Biochemist: One arginine stands out at this site, sitting on a helix beside a patch of strands and loops. The target is the molybdopterin synthase sulfur carrier subunit from a Thermoprotei archaeon, and the binder is an antibody Fv, numbered sequentially along each chain.

Target: MKVKVLLASVFREAAGRKELEEEVPEGFKLADLLHELASRFQGAFNKVLTPSGEVNEDVLLFLNGMSLKKADLELKEGDLIMITSEVVGSR

Starting Fv: VH: QVQLQQPGAELVKPGASVKMSCKASGYKSIFLLYTWVKQRPGQGLEWIGDIIPLFDYENYNEKFKSKATLTVDTSSSTAYMQLRSLTSEDSAVYYCARSPMFDEGGSDYEMYWGQGTSVTVSS VL: DIVLTQSPVSLAVSLGQRATISCRASESISGGGETNNYWYQQKPGQAPKLLIYRESDLASGIPARFSGSGSRTDFTLTIHPVEADDVATYYCQQFDRYPWTFGGGTKLEIK

Backbone model:
């Protein structure tokens, strides 16, 4: 199934692009995707989730426009994920 | 208390283009998502597209990809929609709305609508 | 695309009675642990007015006689008691995923 990831701030810098199209297995969770992105791009992606699985205070994470504090939910076909730093324009 | 101001009416000729504005005022949010919606007389609501300035992202309904262009001037908090190659099927009211993204200073998940721009395409 | 099917297309309800409008989604819209079903009231010549967001949350300034319920694919807007000011068309919407879609509308009249 396909999902789209929009990136701003330090995440756009780490990935070198403003959006990603990701093909993920059925049943894949948002946390699984975030770990995959951290493995691939490193940098700011390594700090999206806390060790307890919560979204870091410095990170704004959205799924289909809804702000999230956790990432342990299952992804669906066509999901739109948005990731940026807490402060807009922060570099 | 976000307010969205749209011009009330536009009378245009077939084949022309029209560019309409949607000026946001009130409590500002860094996570503005502007939504545009079409409604023909006596008919339902149809999503045209979204623009999210923070992410440099526009997403269009496939039906409108060749018809509409969405832009934003962030310095004036004004979103714009341009419709091209106008026909009688484009005669409608066009609403801009602020999509329900999380807003630090306001009601979460609420949607605010402009009063709409009535476009009439006359031969 | 998620198709939203509203029923009935129209209904007439006596003042003081209950109006029930249903909206069925072709796929679940409870993504992210949140239900992204919205309800709007629209009167002729006016913009849509938000009544209910996230399935059951009442929008600012909307009277408590409006209520929303449902889950996953089946959602209901209830108006009780119906007042004369409620004559309008009602739309459901989903914000679960692109493309955003609306129901076809339900026209409420007083009988």
């Amino acid at each position: 199934m396909k999902v789209k990831v929009l990136l701003a701030s330090v995440f756009r810098e780490a990935a070198g692009r403003k959006e990603l199209e990701e093909e993920v297995p059925e049943g894949f969770k948002l946390a699984d995707l975030l770990h995959e992105l951290a493995s691939r791009f490193q940098g700011a992606f390594n700090k999206v989730l806390t060790p307890s699985g919560e979204v870091n205070e410095d990170v704004l994470l959205f799924l289909n426009g809804m702000s999230l504090k956790k990432a342990d939910l299952e992804l669906k076909e066509g999901d739109l994920i948005m990731i940026t730093s807490e402060v807009v324009g922060s570099r | 208390q976000v307010q969205l101001q749209q011009p009330g009416a536009e009378l245009v000729k077939p084949g022309a283009s029209v560019k309409m504005s949607c000026k946001a005022s009130g409590y500002k949010s860094i996570f503005l998502l502007y939504t545009w919606v079409k409604q023909r007389p006596g008919q339902g609501l149809e999503w045209i597209g979204d623009i999210i300035p923070l992410f440099d992202y526009e997403n269009y309904n496939e039906k409108f990809k060749s018809k509409a262009t969405l832009t934003v001037d962030t310095s004036s908090s004004t979103a714009y929609m341009q419709l091209r190659s106008l026909t009688s099927e484009d005669s409608a009211v066009y609403y801009c709305a602020r999509s329900p993204m999380f807003d630090e200073g306001g009601s979460d998940y609420e949607m605010y609508w402009g009063q709409g721009t009535s476009v009439t395409v006359s031969s | 695309d998620i198709v939203l099917t509203q029923s009935p297309v129209s209904l007439a309800v006596s003042l003081g009675q209950r109006a029930t409008i249903s909206c069925r989604a072709s796929e679940s819209i409870s993504g992210g642990g949140e239900t992204n079903n919205y309800w709007y009231q629209q009167k002729p010549g006016q913009a849509p007015k938000l009544l209910i967001y996230r399935e059951s949350d009442l929008a600012s300034g909307i009277p408590a006689r409006f209520s929303g319920s449902g889950s996953r694919t089946d959602f209901t807007l209830t108006i009780h008691p119906v007042e004369a000011d409620d004559v309008a068309t009602y739309y459901c919407q989903q914000f679960d995923r692109y493309p955003w879609t609306f129901g076809g509308g339900t026209k409420l009249e007083i009988k």

How do they meet?

Structural biologist: Every structure and outcome here is a computed prediction, untested by experiment. I'll mark binder residues VH or VL; unmarked ones are the target's. That arginine, R12, pairs with VH D56 in CDR-H2. In the same loop, VH F55 lies across L6, L7, A8, M82, I83 and T84, and VH Y57 rests on L6 and L80. In CDR-L3, VL D96 pairs with K76.

Biochemist: What does VH F31L do, in CDR-H1, where the phenylalanine rests on L60?

Structural biologist: Computed binding stays level, so the parent sequence stands. The leucine leans on F62 instead, apparently trading one hydrophobic contact for another.

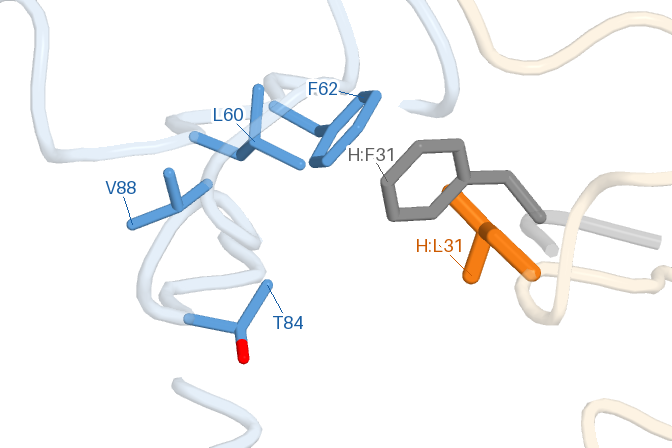
VH F31L near target L60, F62, T84 and V88, with the old side chain gray, the new one orange and target residues blue. Here and below, any dashes link polar atoms that lie close in one sampled model; the description keeps to bonds found in a majority of the models.

Biochemist: Next come VH F102K and VH E104P in CDR-H3, with VL T35S in CDR-L1. Of the old residues, only VH F102 reaches the target, grazing F62 and G65.

Structural biologist: This mutant is predicted to strengthen binding, and becomes the parent sequence. VH K102 forms a salt bridge with E86, and VH L32 settles against M82. The other two new residues make no lasting contact. The charge pair is a plausible cause, though the swaps aren't separated.

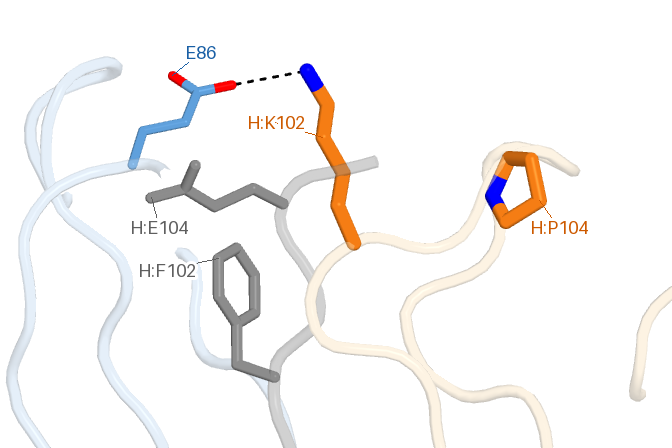
VH F102K and VH E104P with target E86, the old binder overlaid on the new pose.

Biochemist: And VH Y27F, VH D56A and VL Y38I? VH Y27 has no stable contact, VH D56 pairs with R12 and lies against K18, and VL Y38 touches M66.

Structural biologist: Computed binding goes down sharply, and we keep the parent sequence. The pose moves, VH A56 only brushes K18, and neither VH F27 nor VL I38 holds the target. VL F95 takes over at M66. Removing an acid from between two basic residues probably hurts, but the lost tyrosine contact could too.

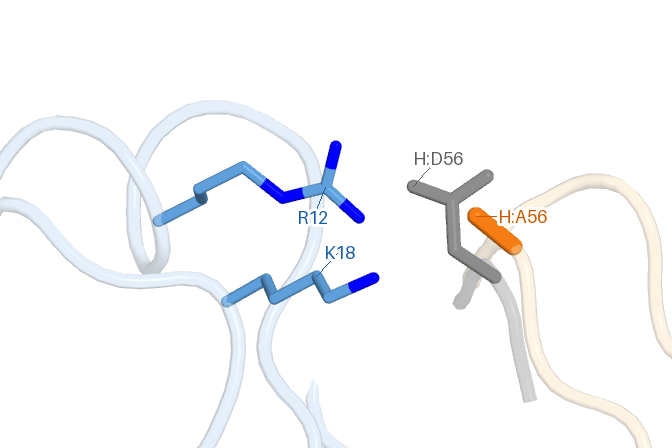
VH D56A beside target R12 and K18.

Biochemist: What about VH Y57W with VL G31P? The tyrosine lies on K4, L6 and L80, and the glycine, in CDR-L1, skims K76.

Structural biologist: The pair is predicted to weaken binding and is dropped. The tryptophan keeps those contacts and adds a hydrogen bond to E19, while the proline meets K76. But the pose shifts: despite gains at L60 and R12, VH L32 leaves F62 and M82, and VH L54 leaves T84. Either the bulkier ring or the stiffer loop might be responsible.

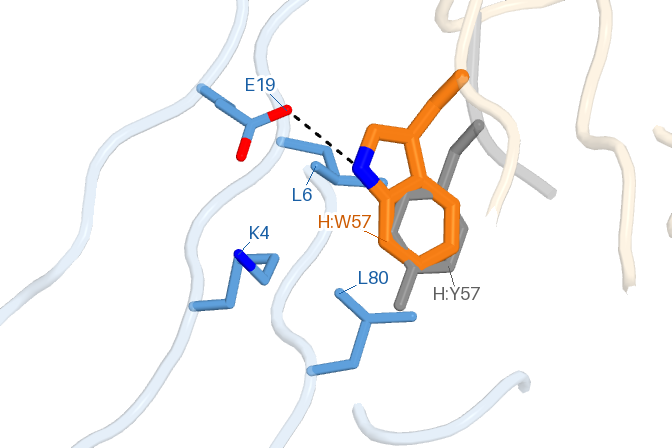
VH Y57W among target K4, L6, E19 and L80.

Biochemist: Now VH Y57L, at that same tyrosine, with VL D96A and VL Y98N. The aspartate pairs with K76, and VL Y98 just reaches L80.

Structural biologist: Predicted binding falls steeply, so none is kept. The mutant has no reliable placement, leaving no new contacts to read. Two aromatic rings and a salt bridge go at once, and I can't apportion the loss.

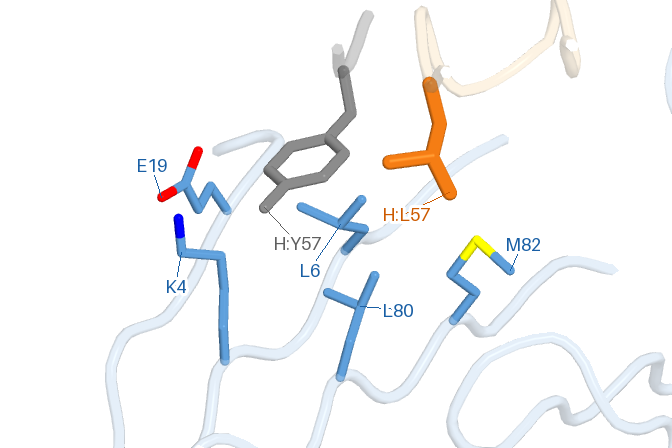
VH Y57L with target K4, L6, E19, L80 and M82.

Biochemist: How do VH L32F and VL Y53R fare? The leucine sits against F62 and M82; the framework tyrosine has no regular partner.

Structural biologist: Computed binding hardly moves, and the parent sequence stays. Neither new residue holds the target. In a shifted pose, VH M101 covers M82, VH F31 meets L60, and VH D56 switches its salt bridge from R12 to K18. Those gains may offset lost contacts at T84 and M66.

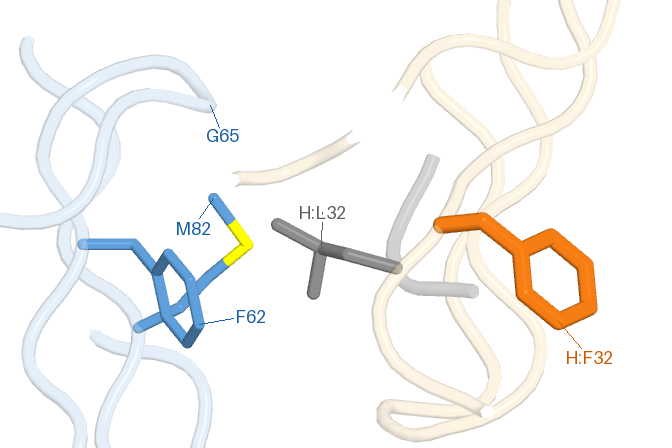
VH L32F near target F62, G65 and M82.

Biochemist: Then VH Y57I alone, replacing the ring on K4, L6 and L80?

Structural biologist: That is predicted to weaken binding greatly, and is discarded. No dependable pose emerges. Here a single swap accounts for the loss. Isoleucine is hydrophobic too, so I infer that this strand surface needs the reach and flat face of an aromatic ring. That fits leucine's result, and tryptophan retaining the contacts.

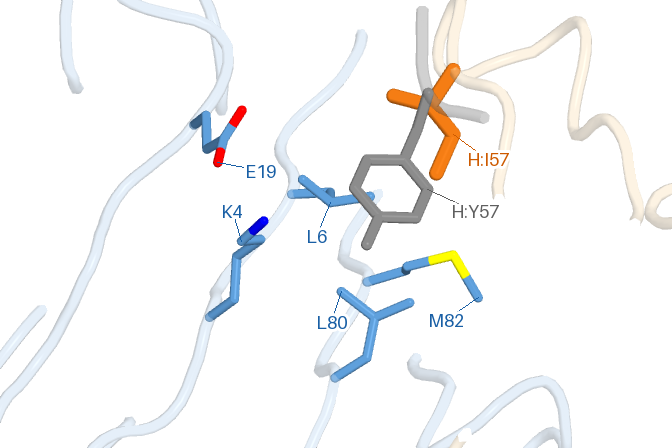
VH Y57I beside target K4, L6, E19, L80 and M82.

Biochemist: VH Y57I appears again, with VH K102E and VL E34I. The lysine pairs with E86, while VL E34 has no settled contact.

Structural biologist: Again computed binding goes down a long way, with no trustworthy pose, and the parent sequence remains. A glutamate could repel E86, but VH Y57I does this much alone, so we learn little about its companions.

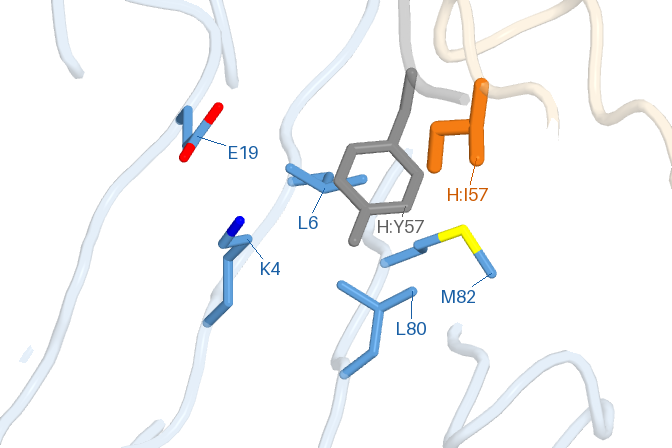
VH Y57I in this triple mutant, with target K4, L6, E19, L80 and M82.

Biochemist: What of VH F55L, VL D96S and VL Y98R? The phenylalanine spans L6 to A8 and M82 to T84, the aspartate pairs with K76, and the tyrosine brushes L80.

Structural biologist: Together they are predicted to weaken binding severely, and are left behind. The Fv can't be placed with confidence. Leucine may be too small to cover both stretches of the target, though the CDR-L3 swaps could contribute.

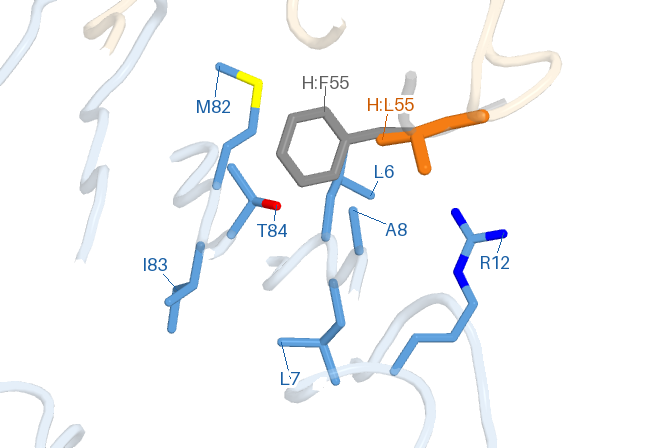
VH F55L overlaid on the earlier design's pose, with target L6, L7, A8, R12, M82, I83 and T84.

Biochemist: Next are VH L32P, VH L54I and VL G32Y. VH L32 touches F62 and M82, VH L54 touches A8 and T84, and the glycine grazes L73 and E74.

Structural biologist: Predicted binding is about unchanged, so we stay with the parent sequence. The tyrosine lies against L63, K76 and D79, hydrogen bonding to D79. However, the proline loses its hold, the isoleucine only skims A8 and R12, and VL D96 no longer pairs with K76. Gains and losses seem to cancel.

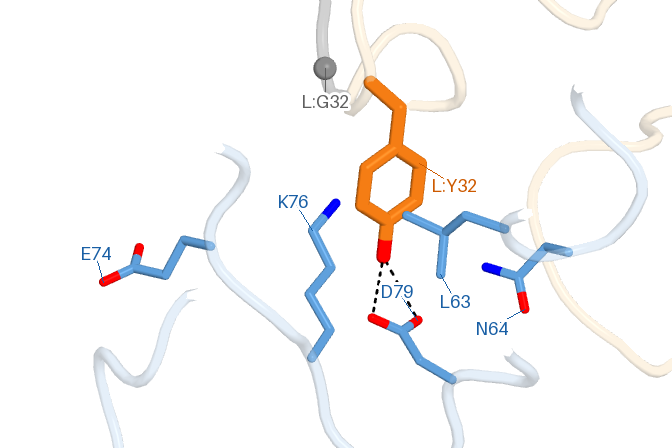
VL G32Y with target L63, N64, E74, K76 and D79, the old binder overlaid on the new pose.

Biochemist: And VL P99R, at a CDR-L3 proline with no persistent target contact?

Structural biologist: Computed binding goes up, making this the parent sequence. The arginine has no lasting contact either, but the pose shifts. VH F31 gains L60 and T84, and VH F55 makes a backbone hydrogen bond with R12. Meanwhile VH L32 leaves F62 and M82, and the VL D96 salt bridge opens. The effect looks indirect, perhaps through loop shape; the contacts don't really explain it.

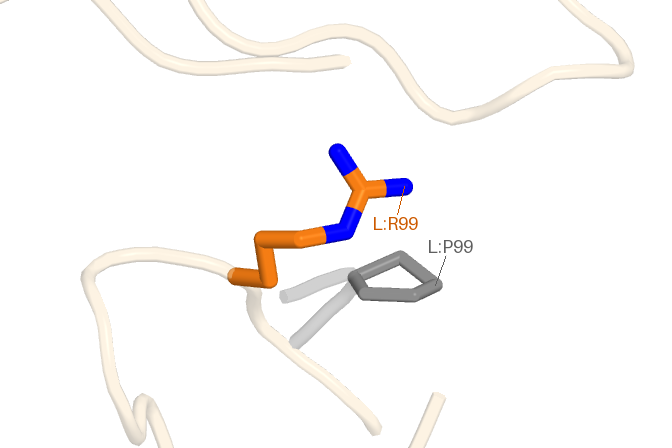
VL P99R, the old binder overlaid on the new pose, with no target residue near enough to draw.

Biochemist: Now VH F55I, VL G32A and VL F95Y. VH F55 has its broad patch and that bond to R12. The glycine lightly touches L63, L68 and L73, and VL F95 skims N64, G65 and M66.

Structural biologist: This mutant is predicted to weaken binding substantially and isn't kept. The isoleucine retains the R12 bond but loses L7 and I83, and both new VL residues lose touch. The pose slides, taking VH F31 off L60 and T84, and VH I52 off M82. Both aliphatic replacements for VH F55 point to the ring mattering, though neither comes alone.

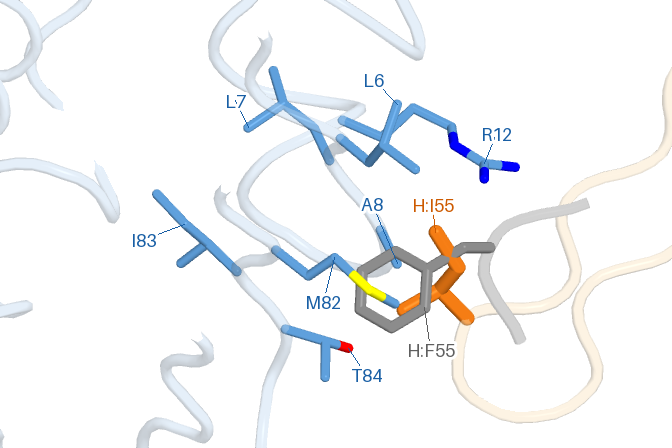
VH F55I among target L6, L7, A8, R12, M82, I83 and T84.

Biochemist: What happens with VH I30R, where the CDR-H1 isoleucine rests on V88?

Structural biologist: There is no clear change in computed binding, and the parent sequence holds. The arginine merely brushes S90, which suggests that the contact with the target's tail contributes little.

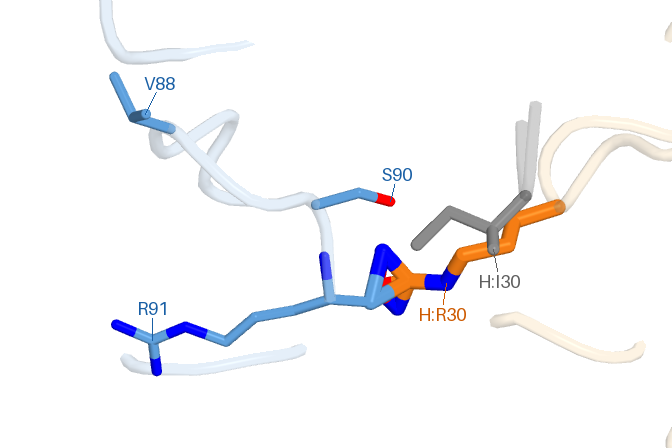
VH I30R near target V88, S90 and R91.

Biochemist: How about VL G31E with VL D57N? The glycine just reaches N64, and the CDR-L2 aspartate has no stable contact.

Structural biologist: They are predicted to strengthen binding, and both enter the parent sequence. VL E31 lies along L63 and M66, hydrogen bonds to N64 and forms a salt bridge with K76. VL N36 also gains M66, while VL N57 stays uninvolved. The glutamate is the likelier cause, offering polar partners that neither glycine nor proline can, but it isn't examined alone.

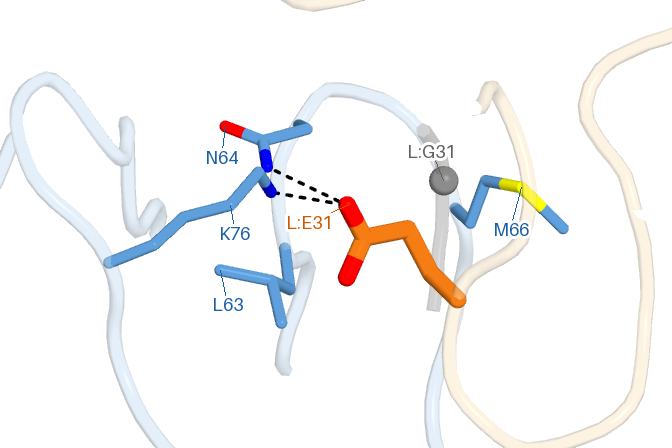
VL G31E with target L63, N64, M66 and K76.

Biochemist: And next door, VL G32V, where the glycine now grazes L73?

Structural biologist: Computed binding holds steady, so the swap isn't adopted. Valine finds L68, but that small hydrophobic contact seems to add little.

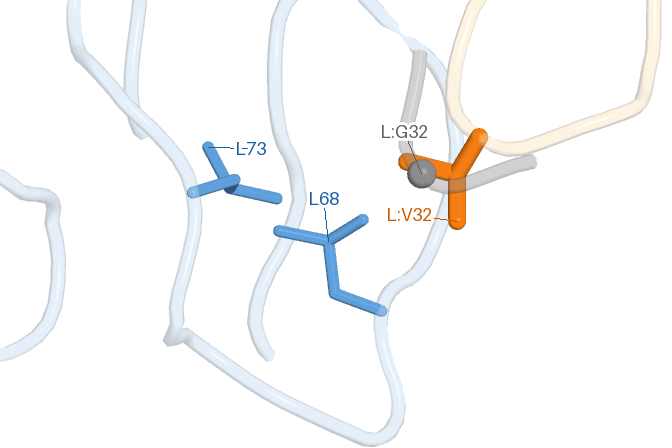
VL G32V beside target L68 and L73.

Biochemist: What does VH M101L do in CDR-H3, where the methionine lies on F62?

Structural biologist: It leaves predicted binding much the same, and the parent sequence too. Leucine touches both F62 and M82, but VH Y57 gives up M82, so the contact may simply change hands.

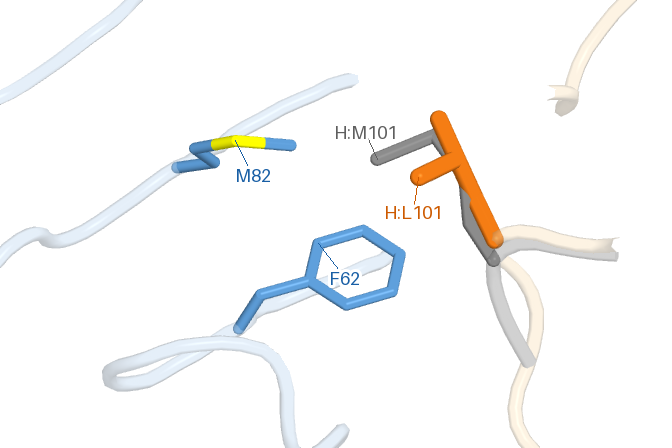
VH M101L against target F62 and M82.

Biochemist: And VH I30R with VH M101L? The isoleucine now skims V88 and G89, and the methionine is on F62.

Structural biologist: Once more computed binding is level, and neither is retained. The arginine brushes S85 and V87, and the leucine again takes M82 from VH Y57. Two neutral swaps appear to stay neutral together.

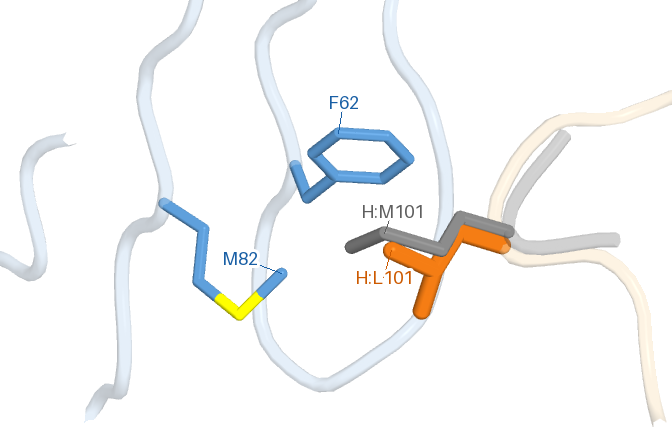
VH M101L in the double mutant, with target F62 and M82.

Biochemist: Which design comes out best overall?

Structural biologist: The one carrying VH F102K, VH E104P, VL G31E, VL T35S, VL D57N and VL P99R. It has a confidently modelled interface and is predicted to bind far more strongly than the starting Fv.

Final Fv: VH: QVQLQQPGAELVKPGASVKMSCKASGYKSIFLLYTWVKQRPGQGLEWIGDIIPLFDYENYNEKFKSKATLTVDTSSSTAYMQLRSLTSEDSAVYYCARSPMKDPGGSDYEMYWGQGTSVTVSS VL: DIVLTQSPVSLAVSLGQRATISCRASESISEGGESNNYWYQQKPGQAPKLLIYRESNLASGIPARFSGSGSRTDFTLTIHPVEADDVATYYCQQFDRYRWTFGGGTKLEIK

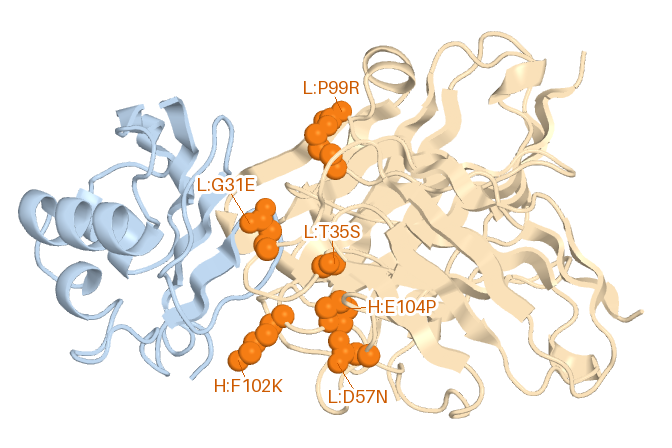
The whole final complex, with the target pale blue, the binder pale orange and side chains that differ from the start as orange spheres.

Biochemist: So what does this target want from a binder?

Structural biologist: The predictions favor aromatic rings on its hydrophobic strands: tyrosine at VH 57 over L6, L80 and M82, and, less directly shown, phenylalanine at VH 55 over L6 to A8 and M82 to T84. Around them, they favor acids facing the basic residues, with VH D56 at R12 and K18, and VL E31 at K76 and N64.

Lysine suits VH 102, although it ends up against L60 without its E86 salt bridge, and arginine at VL 99 seems to help indirectly. VH 31 and VH 101 each accept leucine near F62, while VH 30 and VL 32 look permissive. The predictions argue against aliphatic replacements for the two CDR-H2 rings, most clearly at VH 57, and more tentatively against removing the acid at VH 56.